Biochemist: The target is mitochondrial Cx9C motif-containing protein 4 from Agaricomycetes: MSDTVRSCHAEARTLGSCLDANAYRPDKCDKLVKALYLCCDEMYKKGGRGAESSACPMQSVVERWLKRHTDADVDSRG

The starting binder is a 125-residue nanobody: QVQLVESGGGLVQPGGSLRLSCAASGFFFRIFRMNWVRQPPGKGLEWVSDIPTTSKKTTYADSVEGRFTIIRDNDKKMVYLQMTSLKTEDTAVYYCARGDGVYDSSRSIDDLDYEGQGTQVTVSS

In silico complex, binder last:
């Protein structure tokens, strides 16, 4: 049963492929890291305290990374 | 669920060698950087080494540089710490820890997960 919360596995696989192709320049994969972390952030916010995924860092890590790596204010209109 | 299981610790004489292993499961191992940290008796946690997912540049605490080597095997989801020229000061419980995603910029314990029980290394005459 996997019909409740996003797993972010697709984002992790895409990031993995990018990292494989850019072993000496992982910064080229920053957009994909952001996409993964946005997916993970959504999972944590919707899934509550017990939410987790094999593709996601801890919530605190995701939140700190996103705060440091976004130029725009958070779009709260949803 | 994330599991990190350390092994390979033991009692060794000064000058000796030991290789620690860490088996990882429950997460996408290859997109995370991995670390070793240690806790000497009666002291707090101390960062030891970092290995990035895709970078060939490993980093080490000054106290272990030149003596310890961190290695990862993404296919087997394993991290190793090869220790040589061991000193009594290296006595500690050693923990494998997951880093903060894909960046290889941290030389600190602030952004690390701790999983499992650790493995005891004792360097004594």
């Amino acid at each position: 049963m996997s019909d409740t919360v996003r797993s972010c596995h697709a984002e992790a696989r895409t990031l993995g492929s990018c990292l494989d192709a850019n072993a000496y320049r992982p910064d080229k994969c920053d957009k994909l890291v952001k996409a993964l972390y946005l997916c993970c952030d959504e999972m944590y916010k919707k899934g509550g305290r017990g939410a987790e995924s094999s593709a996601c860092p801890m919530q605190s890590v995701v939140e700190r990374w996103l705060k440091r790596h976004t130029d725009a204010d958070v779009d709260s209109r949803g | 669920q994330v599991q990190l299981v350390e092994s390979g610790g033991g009692l060794v004489q000064p000058g000796g060698s030991l290789r620690l292993s860490c088996a990882a499961s429950g997460f996408f191992f290859r997109i995370f950087r991995m670390n070793w940290v240690r806790q000497p008796p009666g002291k707090g946690l101390e960062w030891v080494s970092d290995i990035p997912t895709t970078s060939k540049k490993t980093t080490y605490a000054d106290s272990v540089e030149g003596r310890f080597t961190i290695i990862r095997d993404n296919d087997k989801k394993m991290v190793y710490l090869q220790m040589t020229s061991l000193k009594t000061e290296d006595t500690a419980v050693y923990y494998c820890a997951r880093g903060d995603g894909v960046y290889d910029s941290s030389r600190s314990i602030d952004d690390l997960d701790y999983e499992g029980q650790g493995t005891q290394v004792t360097v004594s005459s």

How does it sit?

Structural biologist: Every structure and binding outcome here comes from computation, not experiment. Numbering is sequential along each chain. In CDR1, F28 and I31 lie against a target helix, and R30 pairs with target D20. CDR2's T54 meets target L19 and A23. In the binder's long third loop, Y103 hydrogen-bonds to target D30, and D111 forms a salt bridge with target R64.

Biochemist: Is predicted binding lower or higher after T54W?

Structural biologist: Neither; essentially the same. Tryptophan reaches target P26 but gives up L19 and A23, apparently an even trade. The start remains the working design, which changes only when a step improves on it.

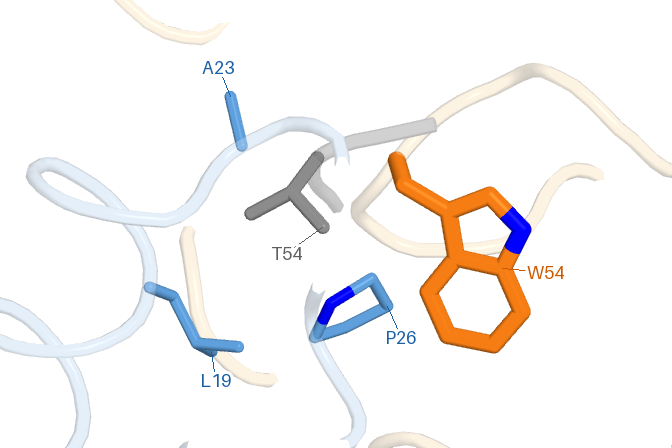
T54W near target L19, A23 and P26, with the old side chain gray, the new one orange and target residues blue. Throughout, dashed lines are the polar contacts of just the one model drawn; the description keeps to bonds found in a majority of the models.

Biochemist: Would T53W/T54I/Y103N be a gain or a loss?

Structural biologist: Neither one, as modelled. W53 covers target L19 and P26, and I54 keeps A23, but N103 loses tyrosine's contacts with target D30 and W65. These changes may cancel.

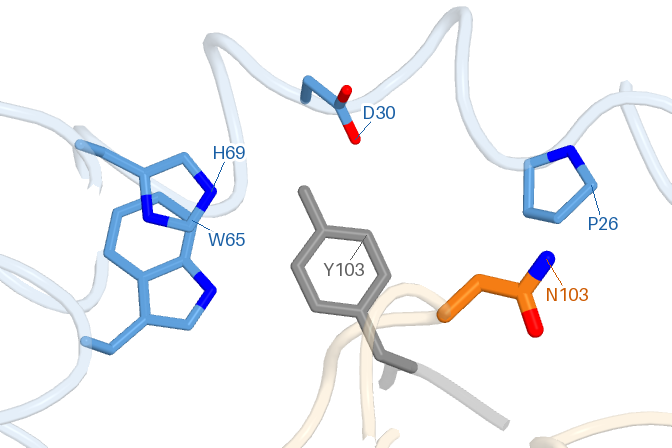
Y103N with target P26, D30, W65 and H69.

Biochemist: What's the predicted effect of D100L?

Structural biologist: Neutral. In the long loop, aspartate grazes target Y37 and V61. Leucine settles against V61, without evident benefit.

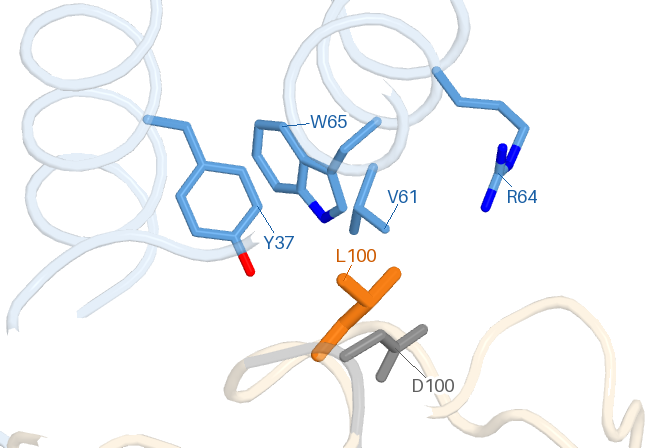
D100L near target Y37 and V61.

Biochemist: Would T54I alone make a stronger or a weaker candidate?

Structural biologist: Neither; it seems equivalent in the prediction. Isoleucine keeps target A23 and swaps L19 for P26, while binder T53 takes over L19.

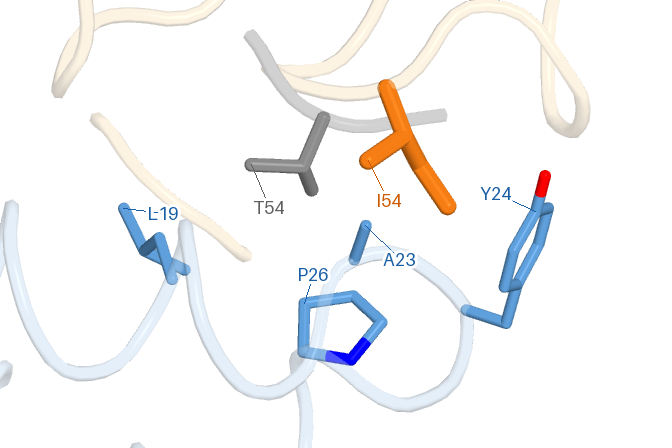
T54I with target L19, A23, Y24 and P26.

Biochemist: Is binding expected to be lower or higher after T54V/S55D/G101V?

Structural biologist: Higher, so this becomes the working design. V54 adds target P26 while keeping L19 and A23, and D55 has no lasting contact. Where glycine only brushes target Y37, V101 rests against it and makes a backbone hydrogen bond. Added nonpolar contact plausibly helps, though no single mutation can take the credit.

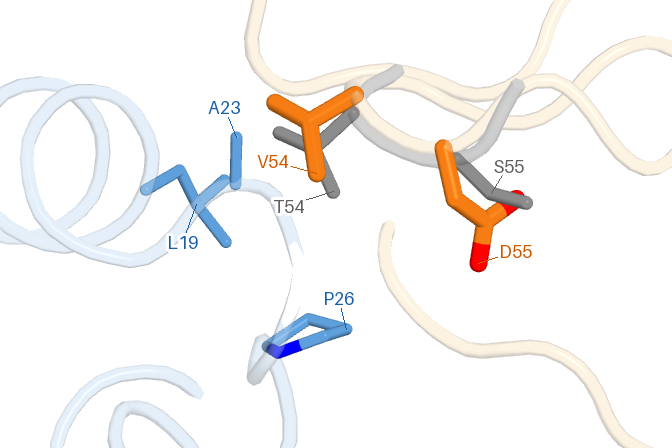
T54V/S55D near target L19, A23 and P26.

Biochemist: Would V101H be a gain or a loss?

Structural biologist: A predicted loss. Histidine reaches target L15 and L36 and still hydrogen-bonds to Y37, but binder V2 and R98 let go of target S54. The larger, polar ring may shift how the nanobody sits.

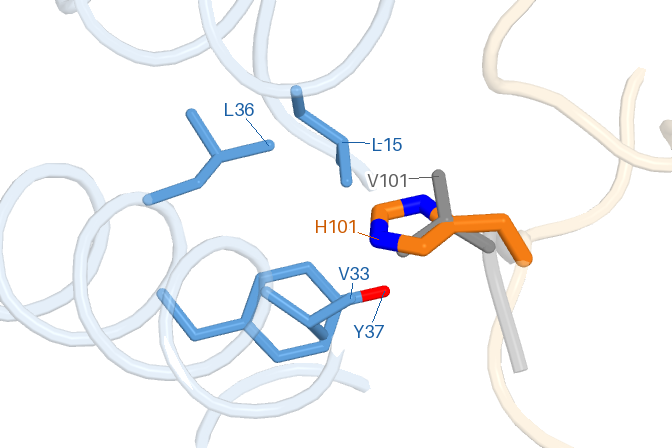
V101H among target L15, V33, L36 and Y37.

Biochemist: What's the computed effect of D55S/V101I/D104P?

Structural biologist: Negative. I101 touches target L15, Y37 and P57 without the backbone hydrogen bond, and binder position 55 stays disengaged. Proline removes D104's light contact with target W65 and H69 and may constrain the loop. The blame can't be apportioned.

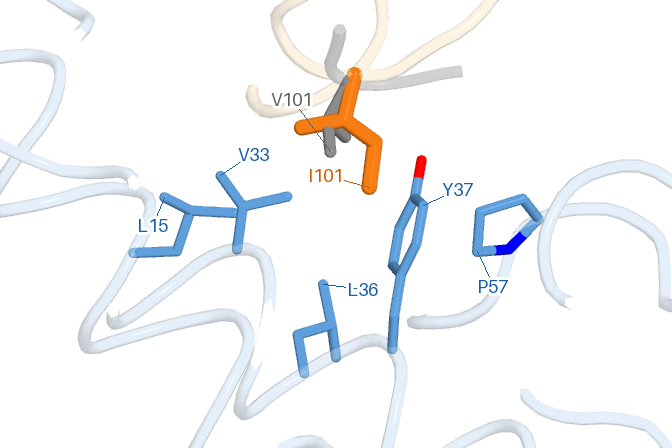
V101I with target L15, Y37 and P57.

Biochemist: Would the F27L variant be stronger or weaker?

Structural biologist: Neither; predicted binding seems equivalent. This CDR1 position loses target S54, while binder Q1 gains a hydrogen bond to that residue's backbone. The ring looks dispensable.

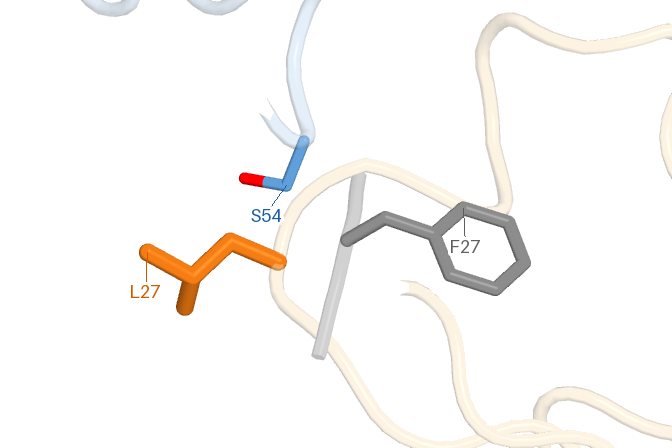
F27L near target S54.

Biochemist: Is binding lower or higher after F32Y/V101I/S105G?

Structural biologist: Lower, by prediction. Beforehand, F32 lies against target A55 and P57, V101 holds target Y37, and S105 has no stable partner. The variant can't be placed reliably, so contacts don't explain the drop.

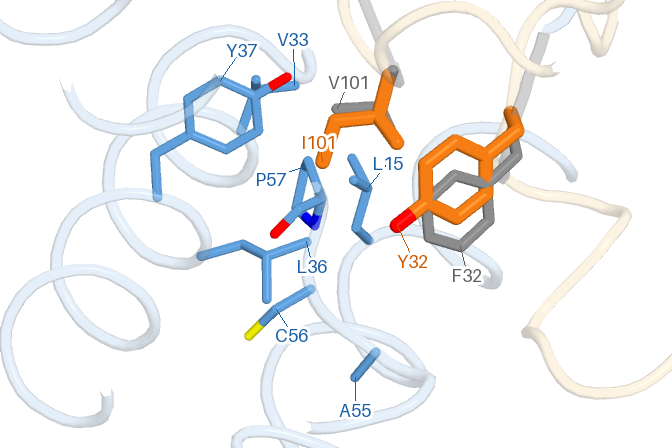
F32Y/V101I with target Y37, A55 and P57.

Biochemist: Would G26K/F27L/V101W be a gain or a loss?

Structural biologist: A modelled loss. K26 touches target S54 but lacks glycine's backbone hydrogen bond, L27 only skims it, and W101 loses target Y37 altogether. Since F27L alone is neutral, suspicion falls on the other two.

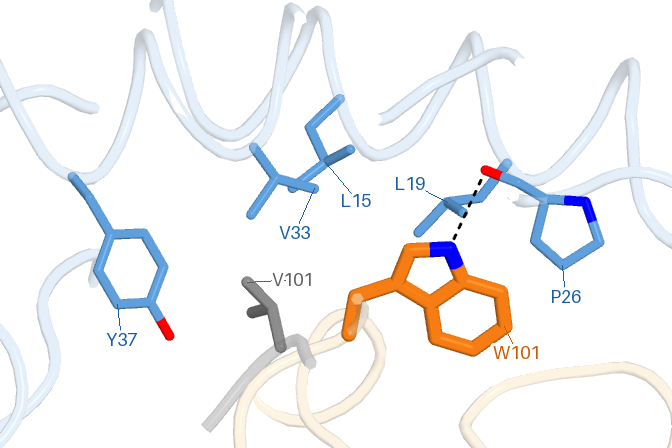
V101W with target L15, L19, V33 and Y37.

Biochemist: What's the predicted effect of I31Y?

Structural biologist: Strongly negative. Isoleucine fits against target A12, L15 and L19, whereas tyrosine leaves no dependable binding arrangement. A long, polar-tipped ring probably doesn't fit this hydrophobic helix face.

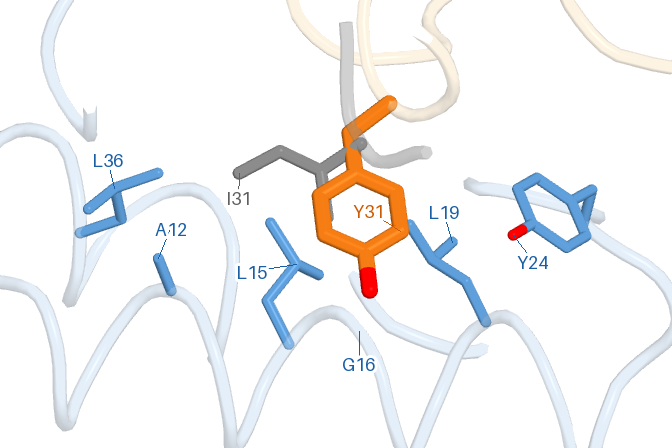
I31Y with target A12, L15, G16 and L19.

Biochemist: Would D100T make a stronger or a weaker candidate?

Structural biologist: Stronger, it seems from the prediction, and it joins the working design. Threonine actually touches target V61 less than aspartate does, so local packing doesn't explain it. Binder D111 gains a salt bridge with target R68, perhaps because the loop resettles.

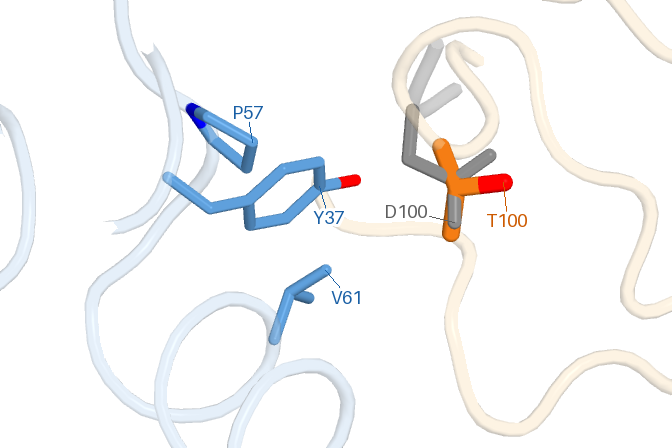
D100T near target Y37, P57 and V61.

Biochemist: Is computed binding lower or higher after V54H/T100I/D113W?

Structural biologist: Far lower. H54 keeps target L19 and A23, and I100 meets target V61. But W113 loses aspartate's contacts with target M58 and V61, including a hydrogen bond to M58's backbone, and D111's bridge to target R68 goes too. Those losses are a plausible cause, though not isolated.

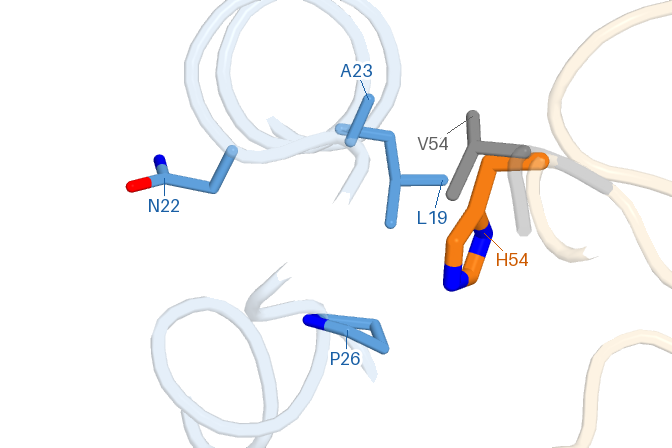
V54H with target L19, N22, A23 and P26.

Biochemist: Would I31L/F32I/Y103I be a gain or a loss?

Structural biologist: A large predicted loss, with no trustworthy placement to inspect. The step alters three contact points at once: I31 on target A12 and L15, F32 on target P57, and Y103 on target D30 and V33. Being hydrophobic apparently isn't enough.

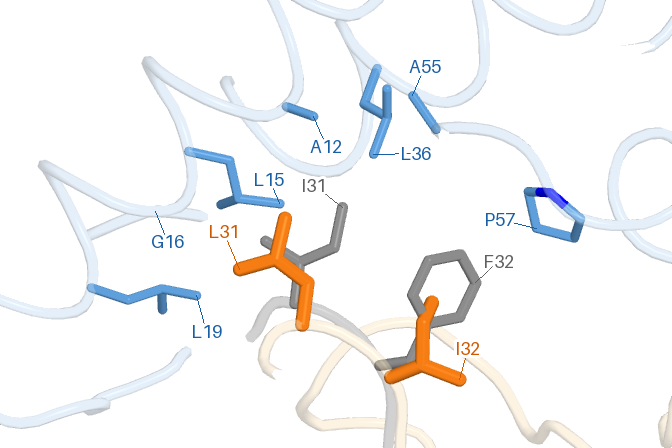
I31L/F32I near target A12, L15, A55 and P57.

Biochemist: What's the expected effect of T53P/V101I/D110T?

Structural biologist: Positive, and all three are carried forward. I101 keeps valine's packing against target L36, Y37 and P57, though not its backbone hydrogen bond. P53 sits clear of the target, and T110 drops a backbone hydrogen bond to target R64. Binder R30 gains target L19, so the benefit may be indirect. V101I also appears in two losing steps, suggesting that its context matters.

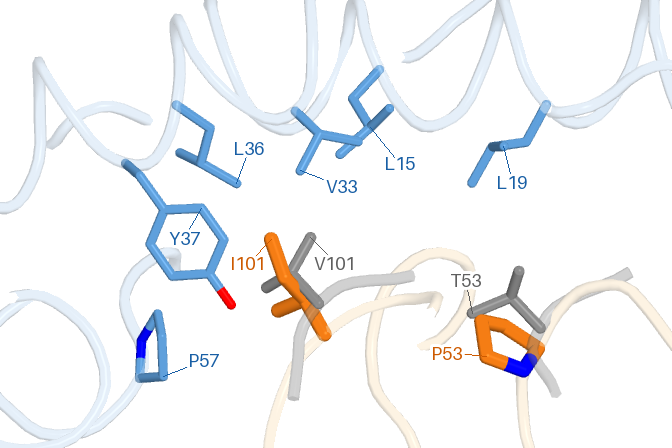
T53P/V101I with target L19, L36, Y37 and P57.

Biochemist: Would V54S/I101W/Y103K be stronger or weaker?

Structural biologist: Much weaker, as modelled. Serine trades target L19 and P26 for A23. W101 leaves target L36, Y37 and P57 for L19 and V33, and K103 merely grazes target D27. Tryptophan again fails to hold the Y37 patch, perhaps through sheer size.

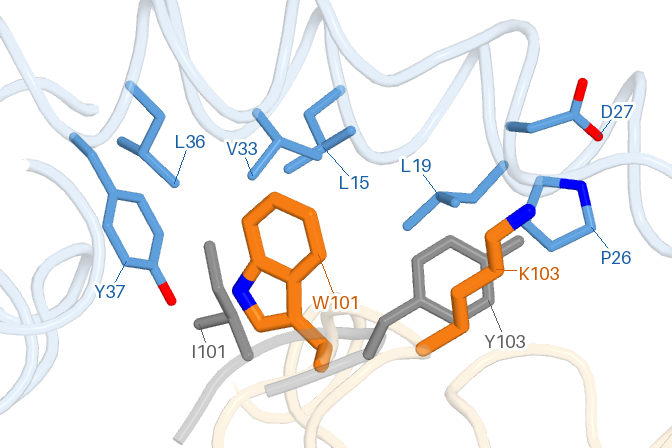
I101W/Y103K with target L19, D27, V33 and Y37.

Biochemist: Is predicted binding lower or higher after Y103K alone?

Structural biologist: Higher, and it is kept. Tyrosine by now rests on target P26, whereas lysine forms a salt bridge with target D30, a charge match that likely explains the gain. I101 also makes the backbone hydrogen bond to target Y37. The previous loss therefore seems to involve lysine's companion mutations.

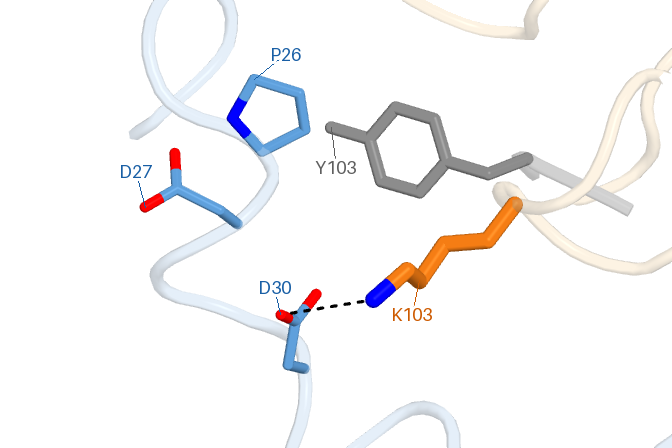
Y103K with target P26, D27 and D30.

Biochemist: Which design is best overall?

Structural biologist: The one carrying T53P/T54V/S55D/D100T/G101I/Y103K/D110T, with a confidently modelled interface and far better predicted binding than the start: QVQLVESGGGLVQPGGSLRLSCAASGFFFRIFRMNWVRQPPGKGLEWVSDIPPVDKKTTYADSVEGRFTIIRDNDKKMVYLQMTSLKTEDTAVYYCARGTIVKDSSRSITDLDYEGQGTQVTVSS

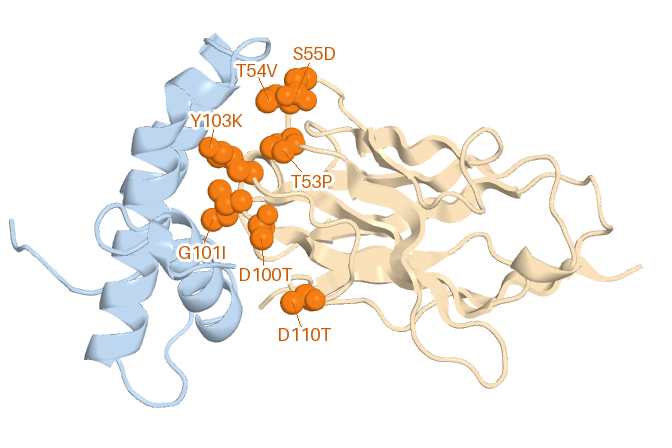
The final complex, with the target pale blue, the binder pale orange and side chains that differ from the start as orange spheres.

Biochemist: So what does this target want from a binder?

Structural biologist: The predictions favor a closely fitted hydrophobic center. Binder F28 and I31 cover the target helix around A12, F32 meets target P57, and V54 and V102 share target L19. At binder position 101, valine or isoleucine suits target L36, Y37 and P57.

Around that center, they favor complementary charges: K103 for target D30, R30 for target D20, and D104 and D111 for the target's basic R64 and R68 patch. D113 adds a hydrogen bond to the backbone of target M58.

Binder positions 27 and 54 tolerate some change. The clearest things to avoid are tyrosine at 31 and histidine at 101. Tryptophan at 101 or 113 and replacements for F32 also look unfavorable, though that evidence comes only from combined mutations.